# Nanobody design against a Fic-like C-terminal domain protein

The target was the Fic-like C-terminal domain-containing protein from Methanocalculus chunghsingensis. Its site was a mostly helical surface bordered by short strands and loops, and the binder was a 122-residue nanobody. All structures were computed, and every statement about binding came from a prediction of the interface rather than a measurement.

Target sequence: MGKKGEGGGETDRHRASTMQVPCKYHASTPQVVTILQAALHENRSRGELQEAAQLKNRDNFRKNYLKPLVEDGLLEPMIPDKPRSPKQRYRTTAAGRALIKAAGEEER

Starting nanobody: DVQLVESGGGSVQAGGSLRLSCAASGRLFRKLIVAWFRQAPGKEREFVVAIAGSGGETSYADSVKGRFTISVDNAKDTVYLQMNSLKPEDTAVYYCAAIRFQPGGFRIYRYWGLGTQVTVSS

Numbering ran sequentially along each chain, without an antibody scheme. Each variant was made from the working design, the best so far, and compared with it. All substitutions were in the binder.

1. With S59R+F101H, the binder was predicted to grip the target worse. Ser59 in CDR2 had grazed target Thr93, Ala94 and Ala95, while Phe101 in CDR3 had packed against target Ala102, Ala103 and Glu106. No reliable pose emerged; a more polar ring may have suited those alanines poorly.

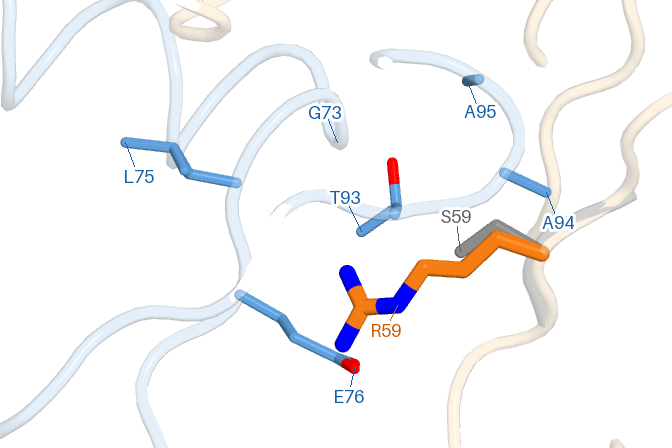
S59R on the earlier pose near target Glu76 and Thr93, with the old side chain gray, the new one orange and target residues blue. In every panel, a dashed line is a polar contact in that particular model; the discussion ignores those that don't recur across predictions.

2. The E57W+G104Y variant was predicted to bind less strongly than the working design. Glu57 in CDR2 had formed a salt bridge with target Arg97, which tryptophan could not replace; Gly104 in CDR3 had no consistent contact. The variant could not be placed confidently.

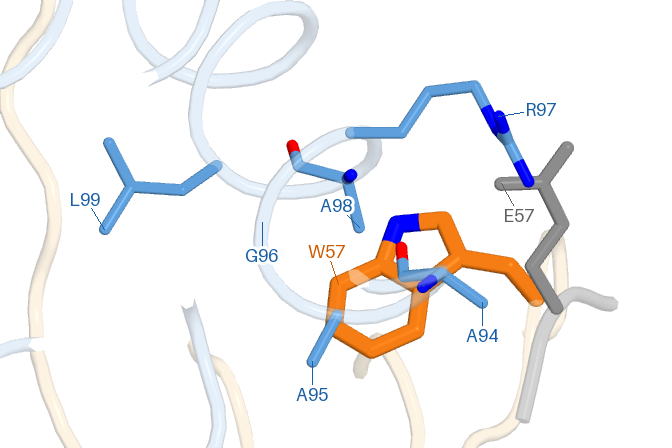
E57W on the earlier pose near target Arg97 and Ala98.

3. Next came A52Y+F101R, which was expected to worsen binding. Ala52 in CDR2 had only brushed target Ala98, and Phe101 had rested on a helix. The pose became uncertain, perhaps through crowding by tyrosine or the charge placed against target alanines.

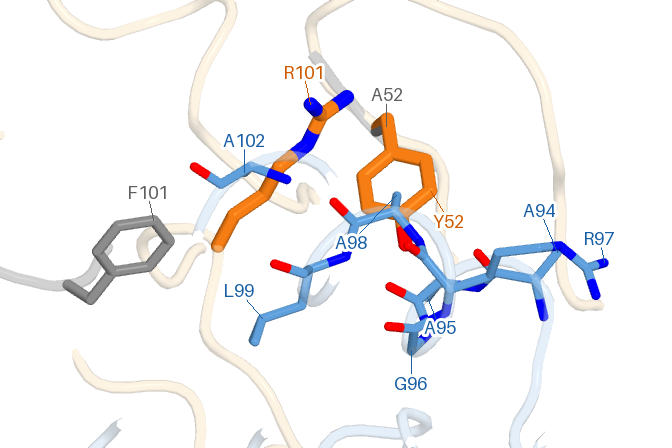
A52Y+F101R on the earlier pose near target Ala98, Leu99 and Ala102.

4. For Q102A+R107G, the predicted verdict was improved binding. In CDR3, Arg107 had lain against target Lys24, so glycine plausibly relieved repulsion between positive charges. Gly107 grazed target Tyr25 and Ala27, and Ala102, replacing a glutamine without steady contacts, grazed target Thr29. Binder Phe101 traded target Glu106 for Leu99. Both substitutions were kept.

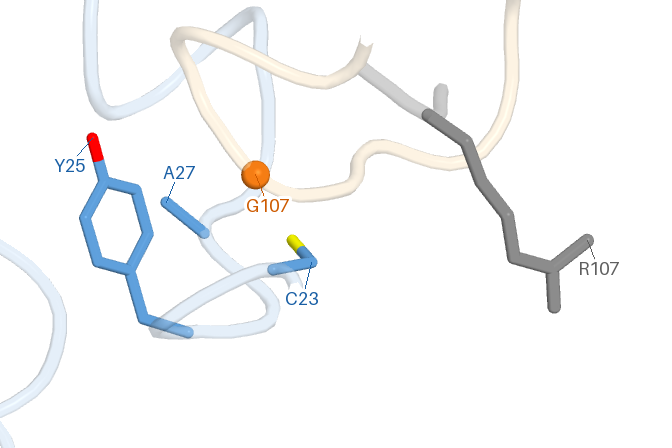
R107G, with the old binder on the new pose, near target Tyr25 and Ala27.

5. With E57L+I99S, the modelled grip was far worse, and no dependable pose remained. Leucine removed the charge that had paired with target Arg97. Serine replaced Ile99 in CDR3, a nonpolar side chain in light contact with target Leu74 and Leu99. Either loss could have mattered.

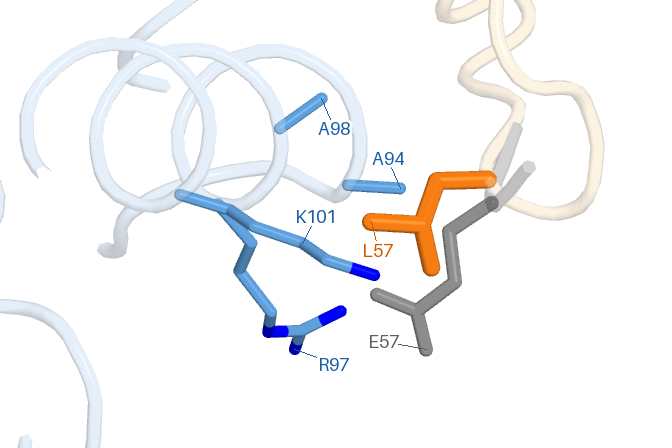
E57L near target Arg97 and Ala98.

6. The S59F+F106E variant was computed to bind more strongly. Where serine had only skimmed the surface, Phe59 packed against target Gly73, Glu76 and Thr93, probably filling unused space. Position 106 in CDR3 stayed in light contact, its new negative charge near target Lys24. Both substitutions entered the working design.

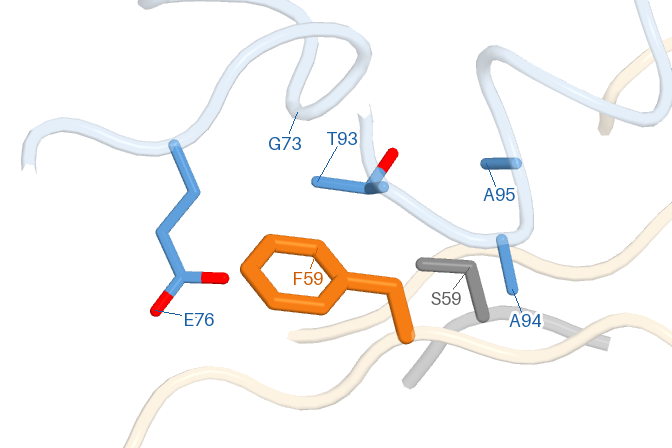
S59F near target Gly73, Glu76 and Thr93.

7. Y109E+Y111F was predicted to leave binding about the same. These CDR3 tyrosines had both packed on target Pro22, and Tyr109 also on Lys24. Neither replacement held a steady contact, suggesting that this packing contributed little. The working design was unchanged.

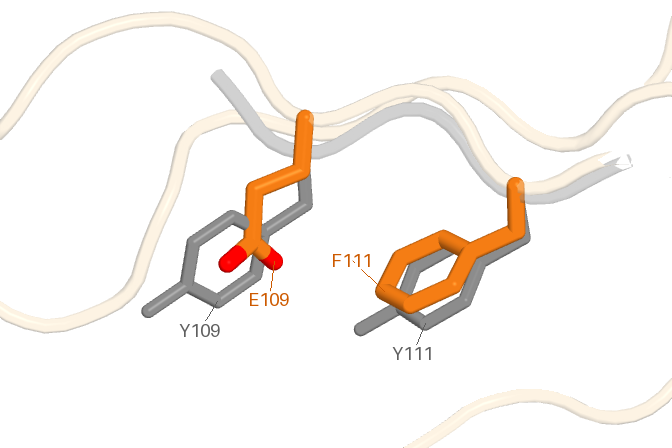
Y109E+Y111F, with the old binder on the new pose and no target residue close enough to draw.

8. The predicted verdict on I33F+Y111F was weaker binding. In CDR1, Phe33 kept isoleucine's contacts with target Ala98 and Leu99 but exchanged Ala95 for Leu74. The pose shifted, moving framework Phe47 off target Asp72 and Gly73. Since position 111 still met target Pro22, the bulk at 33 seemed the likelier cause.

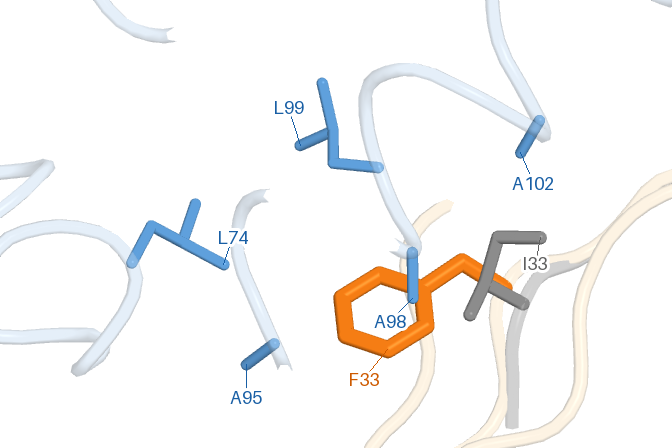
I33F, with the old binder on the new pose, near target Leu74, Ala98 and Leu99.

9. With A52I+I108L, the binder was predicted to hold far less well. Ile52 pressed on target Ala98 and Lys101, where alanine had hardly reached. Leu108 in CDR3 kept its backbone hydrogen bond to target Tyr25 and added packing on Leu99. However, the binder shifted and lost its Glu57 salt bridge, possibly pushed by the larger residue at 52.

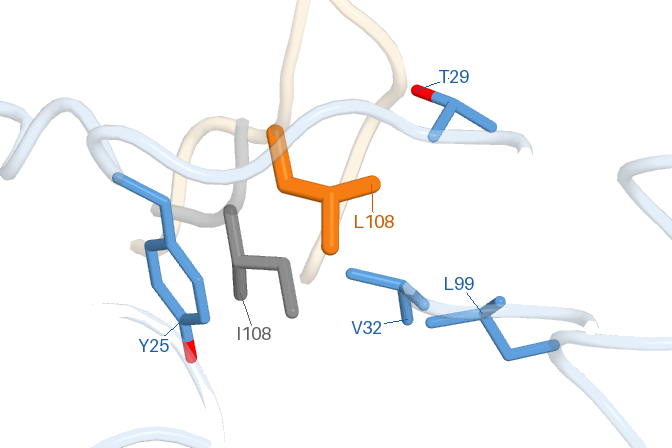
I108L near target Tyr25, Val32 and Leu99.

10. The G104K+E106R variant bound less strongly in the prediction. Lys104, like glycine, found no steady partner. Arg106 hydrogen-bonded to target Lys24 through backbone, but brought positive charge near that lysine, which may have outweighed the bond. Binder Phe101 also lost target Val32.

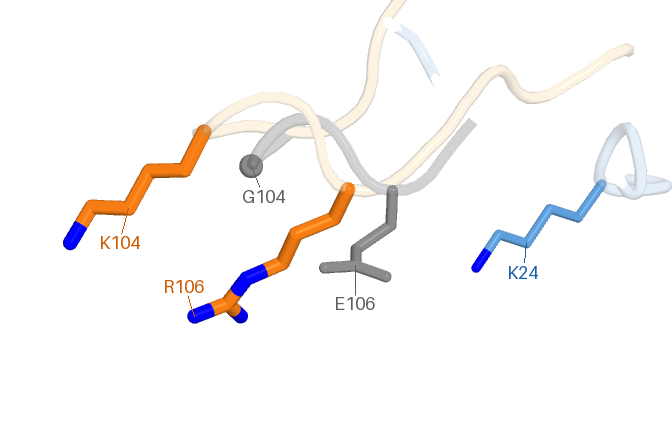
G104K+E106R near target Lys24.

11. F59W+I108W was expected to worsen binding greatly. Trp59 left phenylalanine's patch for target Ala94 and Ala98. Trp108 retained target Tyr25 and Val32, added Ala27, Pro68 and Leu69, and hydrogen-bonded to Asp72. Binder Phe47 and Glu57 both lost packing, so the larger rings may have disturbed the surrounding fit.

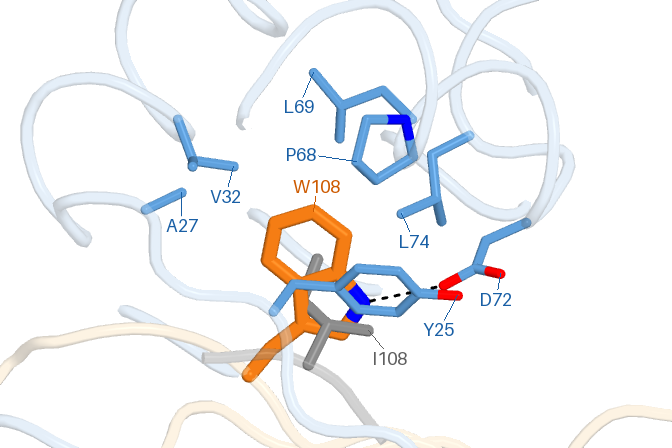
I108W near target Tyr25, Val32, Leu69 and Asp72.

12. For Y109E+R110K, the computed verdict was improved binding. Glu109 packed on target Pro22 and Lys24 as tyrosine had, with a charge complementary to the lysine. Lys110 in CDR3 preserved arginine's salt bridge to target Asp72 and backbone bond to Cys23. Binder Lys31 gained target Ala102, but the contacts did not clearly explain the improvement. Both substitutions were kept.

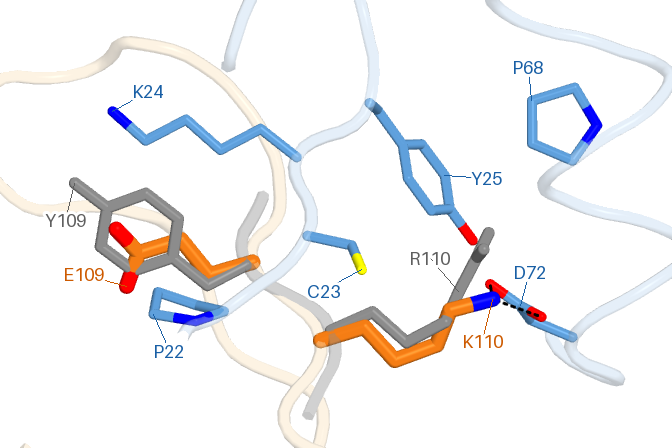
Y109E+R110K near target Pro22, Cys23, Lys24 and Asp72.

13. With E57L+G107Q, the predicted grip was much poorer. Glu57 had packed on target Ala94 and Ala98 and paired with Arg97, while Gly107 had made a backbone hydrogen bond to target Thr29. With no trustworthy pose, the lost charge and the lost flexibility both remained possible causes.

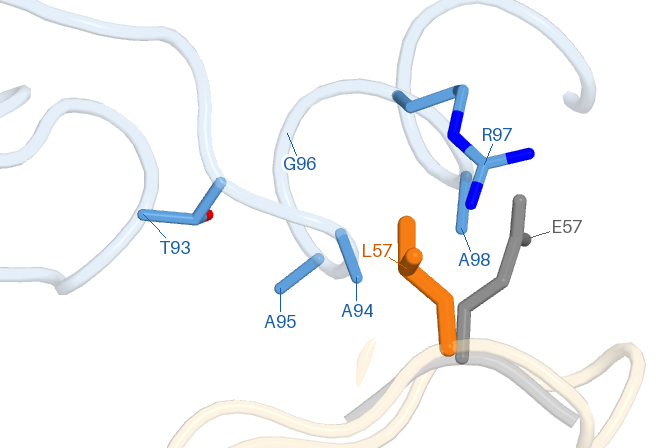
E57L on the earlier pose near target Ala94, Arg97 and Ala98.

14. The F101S+K110V variant was modelled as binding far less strongly and had no confident placement. Phe101 had by then nestled among target Thr29, Val32, Val33, Leu99 and Ala103. Serine was probably too small and polar for that patch, and valine could not maintain the salt bridge to target Asp72.

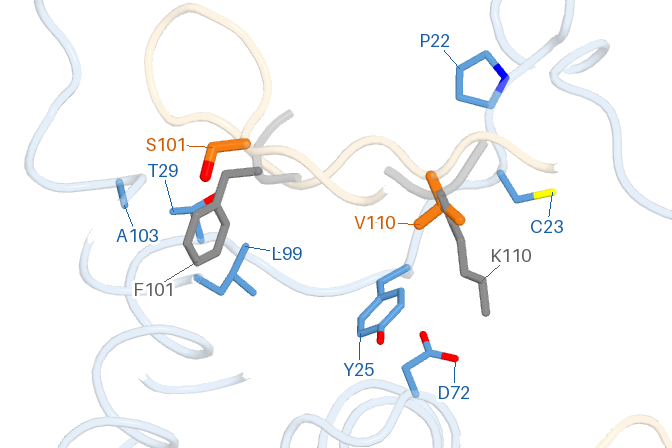
F101S+K110V on the earlier pose near target Thr29, Asp72 and Leu99.

15. F59K+F101G was predicted to weaken binding sharply. Lys59 formed a salt bridge with target Glu76 but gave up Gly73 and Thr93. Gly101 retained only a slight touch on target Leu99, and the pose shifted. The new charge pair apparently could not compensate for two lost rings.

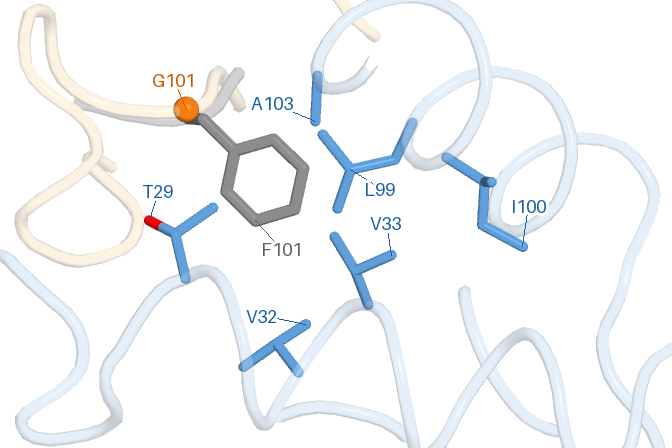
F101G near target Val32, Val33, Leu99 and Ala103.

16. For K31N+I108L, predicted binding held steady. Lys31 in CDR1 had packed on target Ala102, Glu105 and Glu106 and hydrogen-bonded to the glutamates' backbones; Asn31 merely brushed Ala102. Leu108 again added target Leu99. Unless the effects cancelled, both were tolerated, pointing toward A52I as the problem in variant 9. Neither was kept.

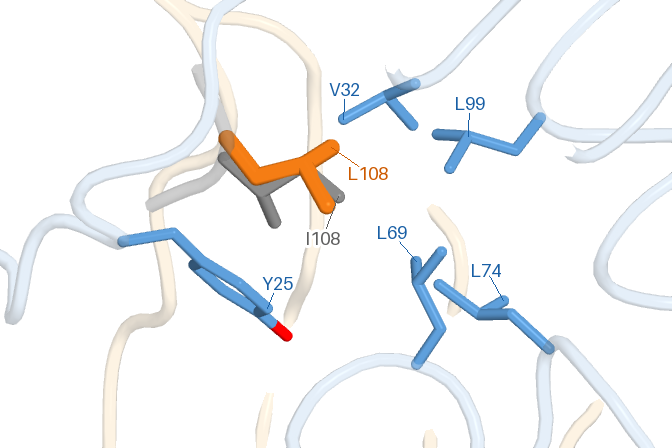
I108L near target Tyr25, Val32 and Leu99.

17. With I99L+Y111F, the binder was predicted to grip better. Binder Leu99 packed on target Asp72 and Phe111 on target Pro22, just as their predecessors had, while Lys31 lost target Ala102. The contacts left the gain unexplained. Both substitutions were carried forward.

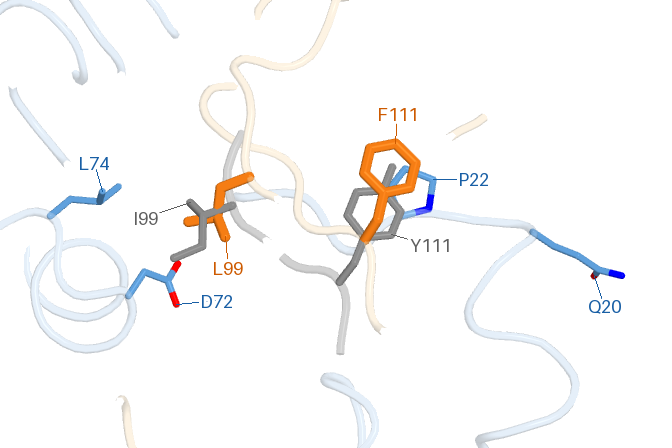
I99L+Y111F near target Pro22, Asp72 and Leu74.

18. The F59L+E109W variant was computed to bind far less strongly. Leu59 kept target Glu76 and Thr93 but lost Gly73, while Trp109 kept target Lys24 and lost Pro22. Binder Glu57 also left target Ala98. Losing the flat ring at 59 and the negative charge at 109 may both have contributed.

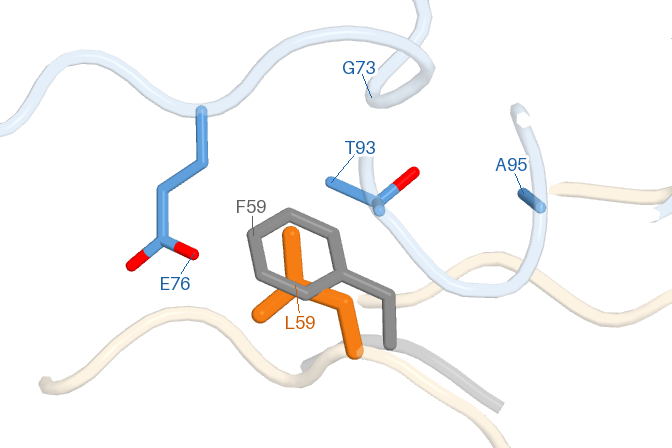
F59L near target Gly73, Glu76 and Thr93.

19. E57R+G107K was expected to worsen binding greatly. Glu57 had packed on target Ala94 and Ala98, and Gly107 had bonded through its backbone to target Thr29. No reliable pose was found; the new positive charges may have been repelled by target Arg97 and Lys24.

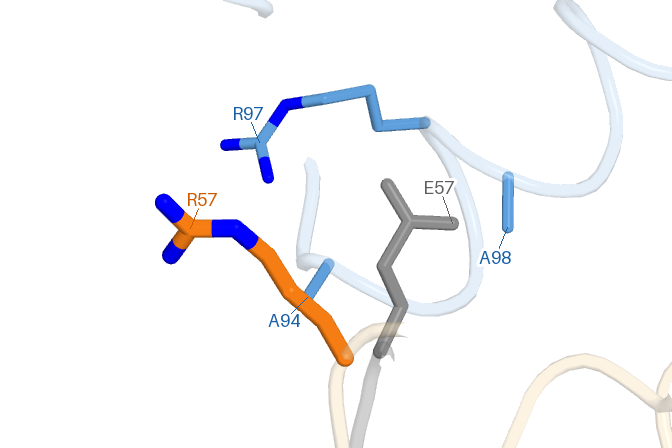
E57R on the earlier pose near target Ala94, Arg97 and Ala98.

The best design overall was variant 17, carrying S59F+I99L+Q102A+F106E+R107G+Y109E+R110K+Y111F. It was predicted to bind far better than the starting nanobody, with a confidently modelled interface.

Final nanobody: DVQLVESGGGSVQAGGSLRLSCAASGRLFRKLIVAWFRQAPGKEREFVVAIAGSGGETFYADSVKGRFTISVDNAKDTVYLQMNSLKPEDTAVYYCAALRFAPGGEGIEKFWGLGTQVTVSS

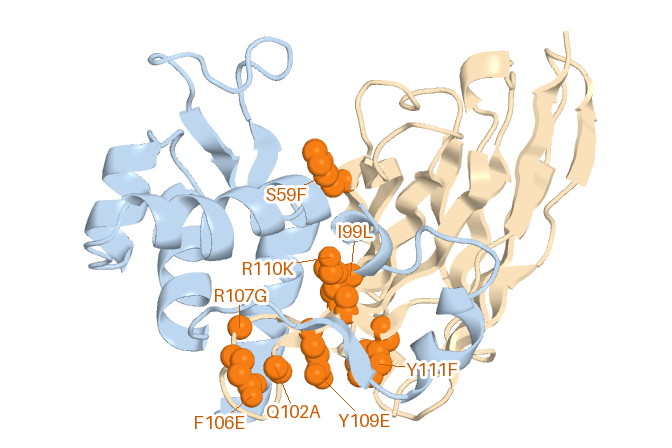
The final complex, with the target pale blue, the binder pale orange and side chains that differ from the start as orange spheres.

Because substitutions came in pairs, preferences at single positions remained inferences. The predictions favored phenylalanine at binder position 101, on the nonpolar patch around target Val32, Val33 and Leu99, and at 59, across target Gly73, Glu76 and Thr93. They favored a medium aliphatic side chain at 108 and a positive one at 110 facing target Asp72, with the backbones of these positions bonded to target Tyr25 and Cys23. Binder Phe37, Phe47 and Leu99 also packed on that aspartate.

Near target Lys24, the predictions favored glutamate at binder positions 106 and 109 and glycine at 107; Glu106 ended in a salt bridge with the lysine. Binder Glu57 appeared worth keeping, since every variant replacing it lost a dependable pose, although its salt bridge to target Arg97 was absent from the final model. The predictions disfavored positive charge near target Lys24, added bulk at binder positions 33 and 52, tryptophan at 59 or 108, and small or polar replacements for Phe101.